An arginine ringed by the binder's acidic side chains is the landmark of this site on a DUF559 domain-containing protein from the Patescibacteria group. The binder is a 64-residue minibinder that presents two helices and their connecting loop. All structures here are computed, and every verdict on binding is a prediction from the modeled interface, not a measurement.

Target: MNKKRTLTLKGDPQNLPFKRYLKQNLTYPERLLWNKLRNRQLGYKYRRQHGIGLYILDFYCPELKLSIEIDGVTHETSLQIYNDIRKTSFLEKLGVTVIRFYNSEVVCNLEGIIEKIVEIQNKLKV

Starting binder: NEEALEELKEFFIEEFEEYLENIKEKAESGEDGYDEDDFIEDAYSNAKYLYIAYQIEKEEILAQ

Modelled complex:
């Protein structure tokens, strides 16, 4: 009688940040940031839409265990908030550092975002 | 809860197989400079992460 829990994990896309079989294009803010991260431009190799466990990370640096997430809205559903908390908790259990930016920050202050990312990279390098 | 636990195992096996297929395609295409060394690293590390995720879900089932 516990199939419902397992089916919810598998069959409810809102509960799980599944792999990209839903065919996702990068949003505009994600493209802006990726264009600055790719090709080791900040000194580290990042992956985009990278899977860890059941979650998909926007950008991930394996060397530093650094996840960079772009939040699409400041006003989310209760389910989305719950899932974000579970995702962050899981990543922290694995020793992954998670930093988050709003879409508006990326679009309106990309230089500031990059400075912050470099600062965090330098802290994690040691 | 034995049936639910078996379905959980199948779910995580399928998730890992889909994950491997996805990163295999990345390595074959060379997307974003993703190569065979990246594939091996990711396959190894995510097997561990998925096992941890599996244990968390298993404990939640058993706590019911």
């Amino acid at each position: 009688m516990n199939k419902k829990r397992t089916l919810t994990l598998k069959g409810d896309p809102q509960n799980l940040p599944f792999k990209r079989y839903l065919k996702q294009n990068l949003t505009y803010p994600e493209r802006l940031l990726w264009n600055k991260l790719r090709n080791r431009q900040l000194g580290y190799k990042y992956r985009r839409q990278h899977g860890i466990g059941l979650y998909i990370l926007d950008f991930y640096c394996p060397e530093l265990k650094l996840s960079i997430e772009i939040d699409g809205v400041t006003h989310e559903t209760s389910l989305q908030i719950y899932n974000d908390i579970r995702k962050t908790s899981f990543l922290e259990k694995l020793g992954v550092t998670v930093i988050r930016f709003y879409n508006s920050e990326v679009v309106c202050n990309l230089e500031g975002i990059i400075e912050k990312i470099v600062e965090i990279q330098n802290k994690l390098k040691v | 809860n034995e049936e639910a636990l078996e379905e959980l195992k199948e779910f995580f096996i399928e998730e890992f197989e889909e994950y491997l297929e996805n990163i295999k395609e990345k390595a074959e295409s060379g997307e974003d400079g993703y190569d065979e060394d990246d594939f091996i690293e990711d396959a190894y590390s995510n097997a561990k992460y998925l096992y941890i995720a599996y244990q968390i879900e298993k404990e939640e089932i058993l706590a019911q």

That arginine is the target's R47, on a strand, and it pairs with binder D38, E41 and D42. Next door, target R48 pairs with E31 and D32 of the binder's loop. Helix 1 covers target L54, while helix 2 runs over target I52, L94 and F90 toward R86. Each step edits the template, the best design so far.

The first step makes A4E, Y49F and E57M. A4, in helix 1, has no steady contact; in helix 2, Y49 rests on target I52 and L94, and E57 pairs with target R86. The predicted effect on binding is strongly detrimental, and no reliable pose emerges. Losing the tyrosine hydroxyl or the salt bridge could be responsible.

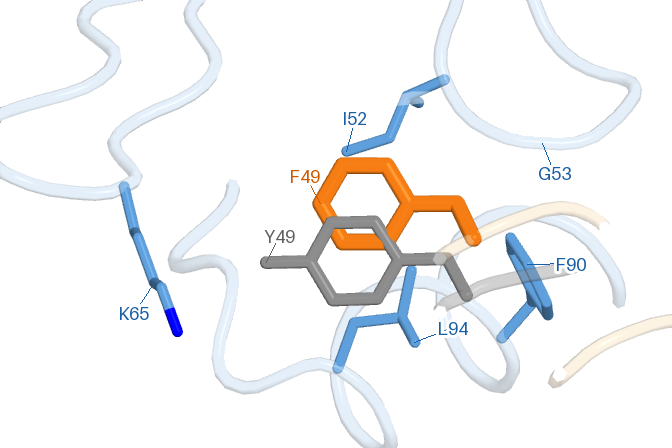
Y49F near target I52, F90 and L94, with the old side chain gray, the new one orange and target residues blue. The close-ups each come from a single predicted structure, whose polar contacts are dashed; the discussion ignores those that don't recur across predictions.

Next come D32A and E41V. D32 lies against target W34 and forms a salt bridge with R48, while E41 pairs with target R47. Next to the template, this variant is predicted to bind far worse, and it cannot be placed with confidence. Both edits take a carboxylate away from an arginine, probably leaving this basic patch poorly compensated.

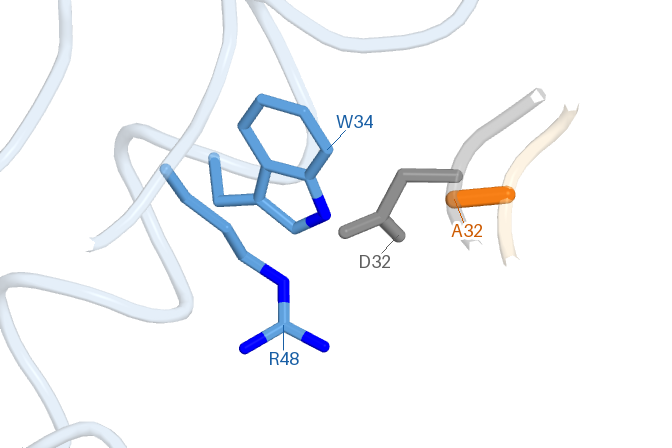
D32A, laid onto the earlier pose, with target W34 and R48.

Step three combines A4Q with D35T. A4 is clear of the target, and loop residue D35 only grazes target K45. Predicted affinity goes up, and this becomes the template. The pose shifts, but Q4 finds no steady partner and T35 still just brushes K45, so the contacts do not explain the gain.

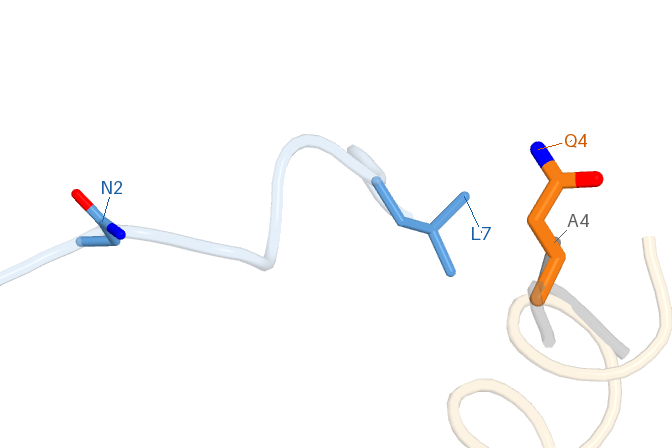
A4Q with target N2 and L7.

D38E, D42N and Y49F follow, all in helix 2. D38 bridges target K45 and R47, D42 pairs with R47 and leans on H50, and Y49 covers target I52 and L94. In the modeled complex this is a sharply affinity-reducing change, with no trustworthy pose. The edits look conservative, but one lengthens an acid and another neutralizes one, and salt bridges depend on both reach and charge. Y49F, shared with step one, is also a suspect.

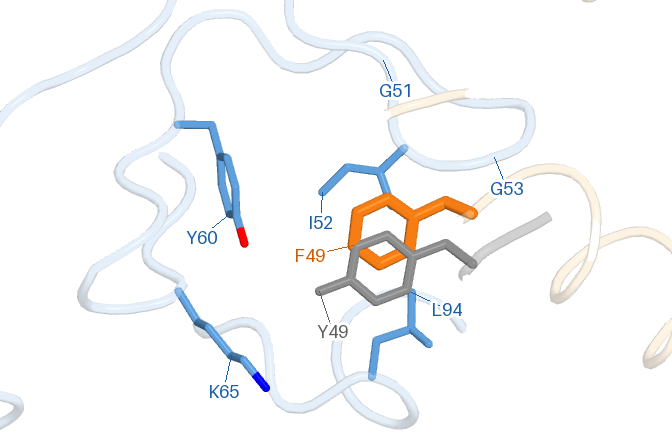
Y49F with target I52, Y60, K65 and L94.

Step five makes F12E, D42F and L50V. F12, in helix 1, sits on target L54; D42 meets target R47 and H50; L50, in helix 2, touches target G53 and L54. Much of the predicted affinity is lost, and the pose is uncertain. A charge beside a leucine and a ring in place of an arginine's partner both look like mismatches, and the shorter valine may not help.

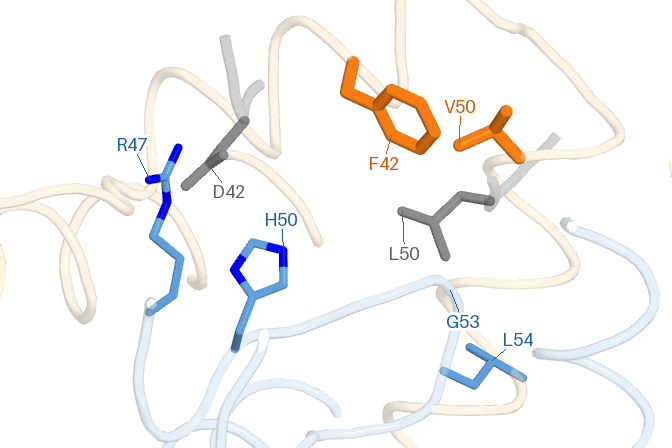
D42F and L50V, laid onto the earlier pose, with target R47, H50, G53 and L54.

E15Q and G33D come next. E15, in helix 1, lies against target L54, and G33, in the loop, now only skims target K45. Predicted association is favored over the template, and both edits are carried forward. Q15 stays on L54, while D33 hydrogen-bonds to the backbone of target N39 and uses its own backbone to reach K45. Binder Y19 and N22 also pick up target F18. A better-anchored loop is a plausible reason.

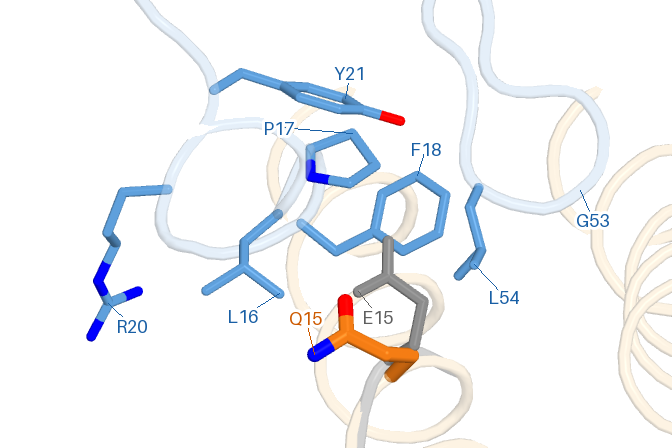
E15Q with target F18, Y21 and L54.

Step seven pairs Q15R with D38S, changing the glutamine on target L54 and the aspartate that bridges target K45 and R47. The effect on computed binding is heavily detrimental. R15 moves to target N15 and F18, and S38 keeps only a hydrogen bond to K45. Binder Y34 also loses target R47, and binder N22 loses target F18 and Y21. The weakened hold on R47 probably matters, though R15 may share the blame.

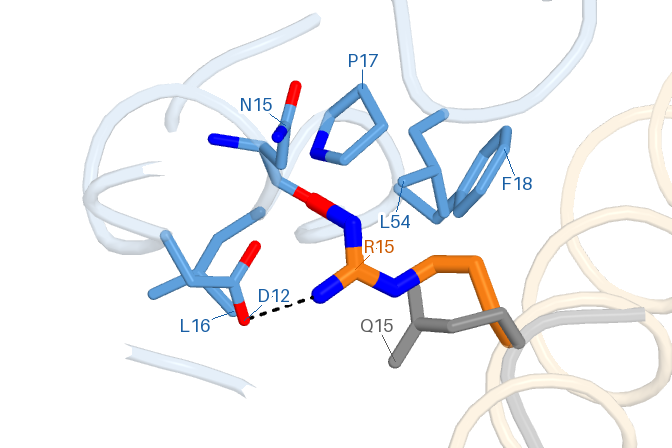
Q15R with target N15, F18 and L54.

Then come E18R, N22S and Y49E. In helix 1, E18 touches target F18, and N22 bonds to that residue's backbone while resting on target Y21; Y49 covers target I52 and L94. The variant is expected to bind worse than the template. R18 hardly reaches F18, and S22 has no steady contact. E49 keeps both hydrophobic neighbors and adds a bond to the backbone of target G53, but binder N46 slips off I52. Thinner packing on both helices may outweigh the new bond.

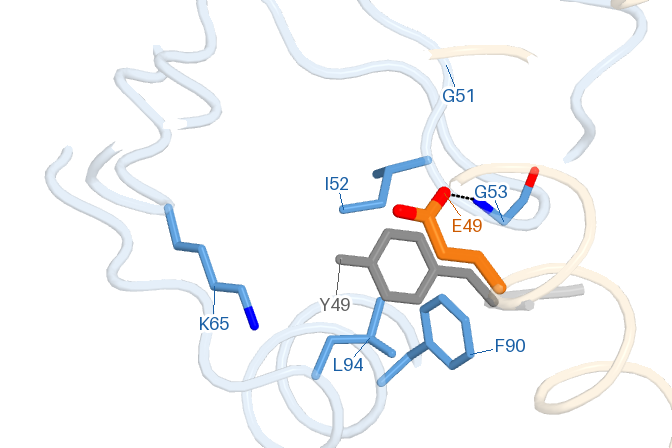
Y49E with target I52, G53 and L94.

Step nine makes E7N, E14K and I56R. The two helix 1 glutamates have no steady partners, whereas I56, in helix 2, nestles against target F90 and K93. Predicted affinity goes down. N7 stays free and K14 grazes target L16. R56 keeps F90 and hydrogen-bonds to target Y55 and the R86 backbone, but brings its positive charge close to that of R86. This repulsion may contribute, as may the loss of binder E31's salt bridge to target R48.

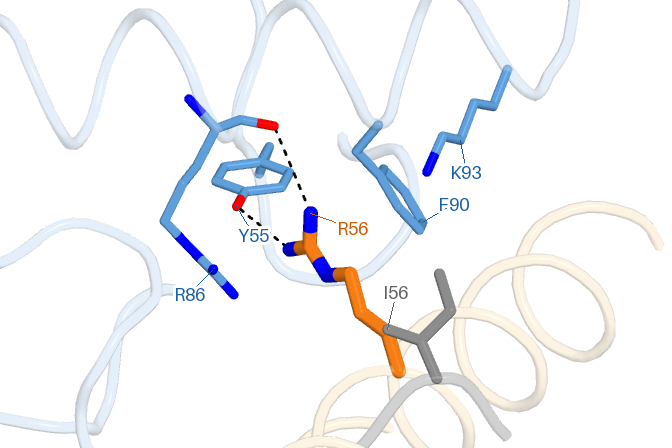
I56R with target Y55, R86, F90 and K93.

E21H, D32N and Y49L are tried together. E21, in helix 1, makes no lasting contact, D32 engages target W34 and R48, and Y49 lies on target I52 and L94. The set is predicted to reduce affinity greatly, and no convincing pose is found. Asparagine keeps the aspartate's shape without its charge, which points to the R48 salt bridge, but the tyrosine is gone too.

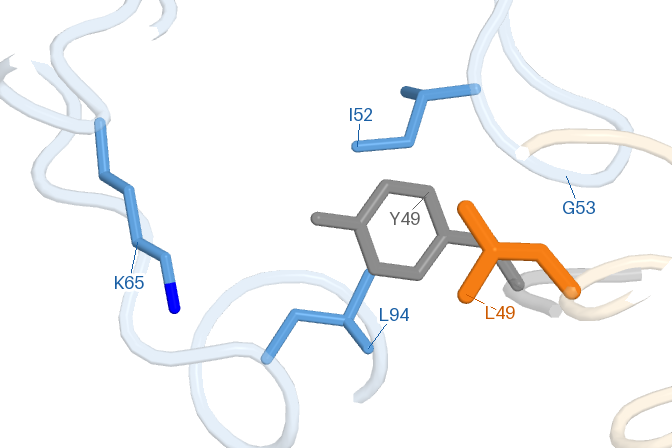
Y49L with target I52, G53, K65 and L94.

Step eleven makes E18S, at the glutamate touching target F18, and D32R, at the aspartate on target W34 and R48. A great deal of modeled affinity is lost. S18 still touches F18, but R32 abandons both partners and merely brushes target N39. Binder D33 reaches W34 but loses its bond to K45. Alanine, asparagine and arginine at position 32 have now all accompanied large losses, suggesting that R48 needs an acid here.

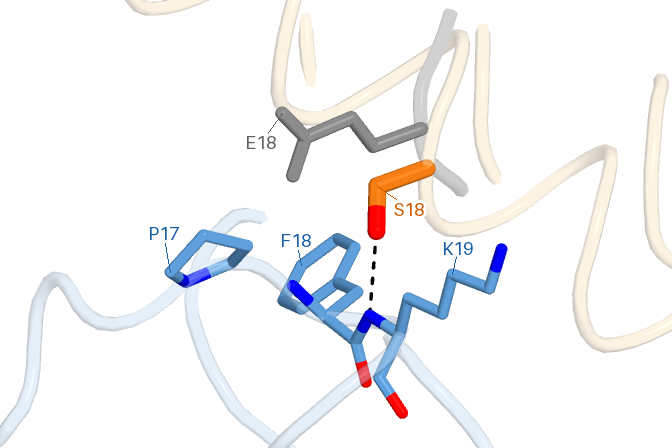
E18S with target P17, F18 and K19.

Next are E14K, at a position with no steady contact, and Q15E, which restores the original residue against target L54. Predicted association is on par with the template, which is retained. K14 stays free and E15 keeps L54, although binder N22 loses its bond to target F18. Unless these edits offset each other, this hints that G33D supplied most of the gain in step six.

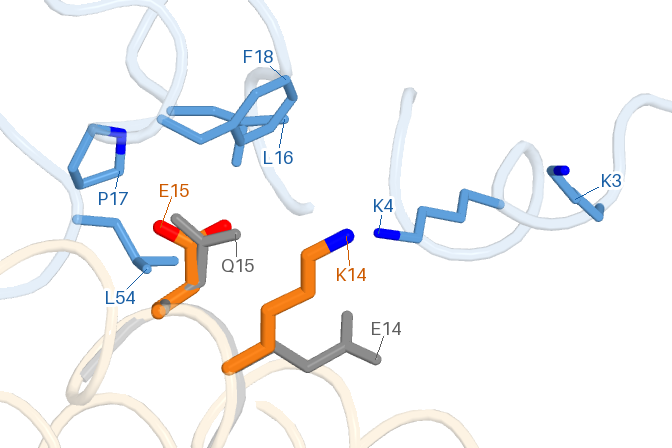
Q15E and E14K with target L16, F18 and L54.

Step thirteen makes Y19F, S45A and N46Q. Y19, in helix 1, touches target F18 and G51. In helix 2, S45 has no steady partner, and N46 rests on target I52 while bonding to the G53 backbone. The predicted effect on binding is favorable, and all three edits enter the template. In a shifted pose, F19 settles against target Y21, H50 and G51, Q46 preserves the asparagine's contacts, and A45 stays free. The ring may fit better without its hydroxyl, and alanine favors helix, but no edit is isolated. The gain comes despite binder D33 losing target N39 and binder N22 losing target F18.

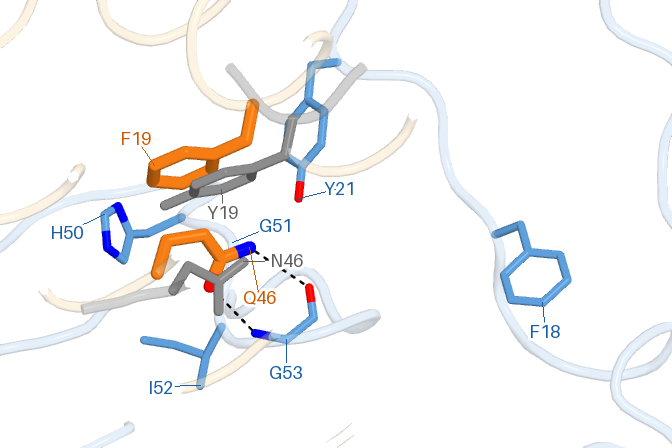
N46Q and Y19F with target Y21, H50, G51, I52 and G53.

D33V and Y49L follow. D33 holds target K45 through its backbone, and Y49 sits on target I52 and L94. This variant is predicted to bind much worse than the template. The pose moves, and L49 keeps both neighbors, but V33 has no steady contact. Binder D32 and Y34 also lose their packing on target R48 and R47, respectively. A branched valine may distort the loop, though the leucine cannot be cleared.

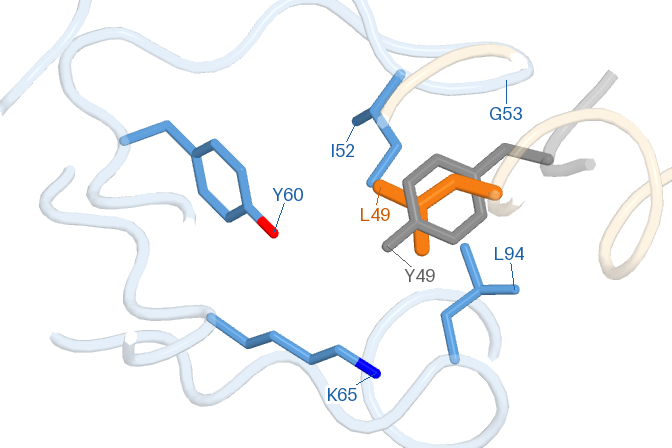
Y49L with target I52, Y60 and L94.

Step fifteen makes E14D, Y49W and L50F. E14 is free, Y49 covers target I52 and L94, and L50 touches target G53. Predicted affinity falls steeply. D14 stays free, W49 adds target Y60, and F50 adds target F18 and L54, yet the pose shifts and binder F19 leaves target H50. The larger rings may gain their contacts by displacing the helices.

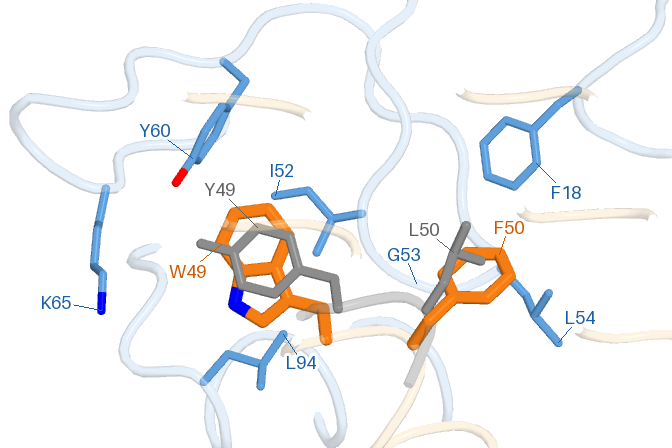
Y49W and L50F with target F18, I52, L54, Y60 and L94.

Then come L8N and E18D in helix 1, where L8 has no steady contact and E18 now rests on target Y21. The change is computed to be roughly neutral for affinity, and the template stays. N8 grazes target K10, and D18 touches target F18. The pose shifts and binder E57 loses target R86, so that salt bridge appears dispensable here.

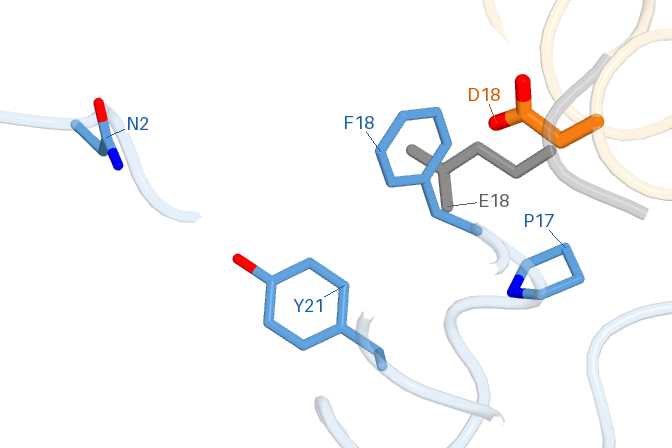
E18D with target P17, F18 and Y21.

Step seventeen makes Q46A and E60D in helix 2. Q46 lies on target I52 and bonds to the G53 backbone, while E60 pairs with target R86. Predicted affinity is largely lost, and the binder has no dependable pose. Alanine cannot make that side-chain hydrogen bond, and aspartate may fall short of R86; either could account for it.

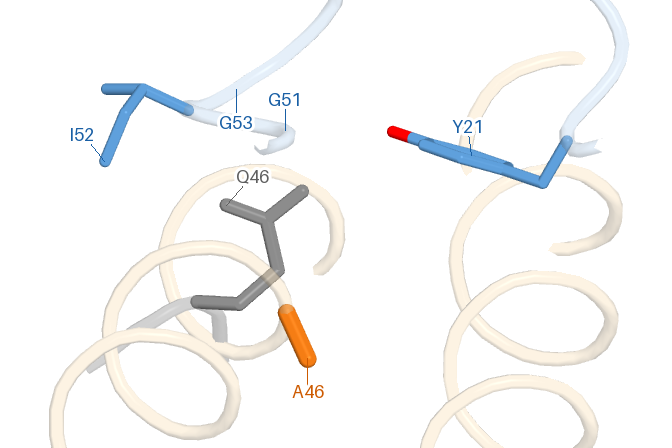
Q46A, laid onto the earlier pose, with target Y21, G51, I52 and G53.

The best design is the template from step thirteen, carrying A4Q, E15Q, Y19F, G33D, D35T, S45A and N46Q. It is predicted to bind far better than the start, with a confidently modeled interface.

Final binder: NEEQLEELKEFFIEQFEEFLENIKEKAESGEDDYTEDDFIEDAYAQAKYLYIAYQIEKEEILAQ

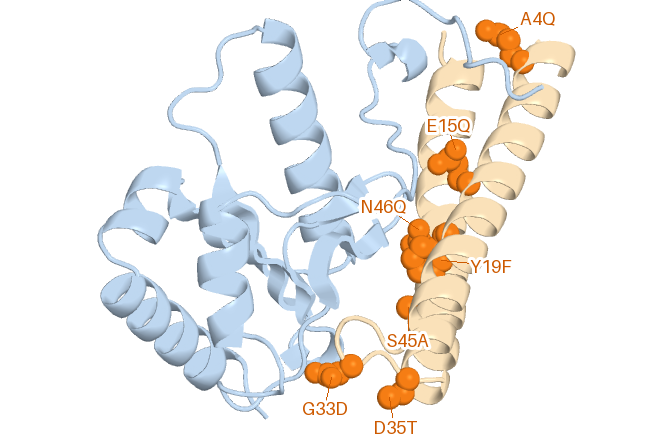
The final complex, with the target pale blue, the binder pale orange and the side chains that differ from the start as orange spheres.

Since every step combines edits, the lessons for single positions are inferences. The predictions favor acids facing target K45, R47 and R48, particularly aspartates at binder positions 32, 38 and 42, supported by E31 and E41, with D33 in the loop. They favor an amide at binder position 46 to reach the target G53 backbone, phenylalanine at 19 against target Y21, H50 and G51, and tyrosine at 49 over target I52 and L94, where no variant with a replacement matches its template. The best design also keeps F11 and F12 on target L54, L50 on G53, I56 on F90 and K93, and glutamates facing R86. Binder positions 8, 14 and 18 look more forgiving. The predictions disfavor neutralizing or reversing the acids at the basic patch, placing a positive charge beside target R86, and adding bulk at binder positions 49 and 50 just to touch more of the target.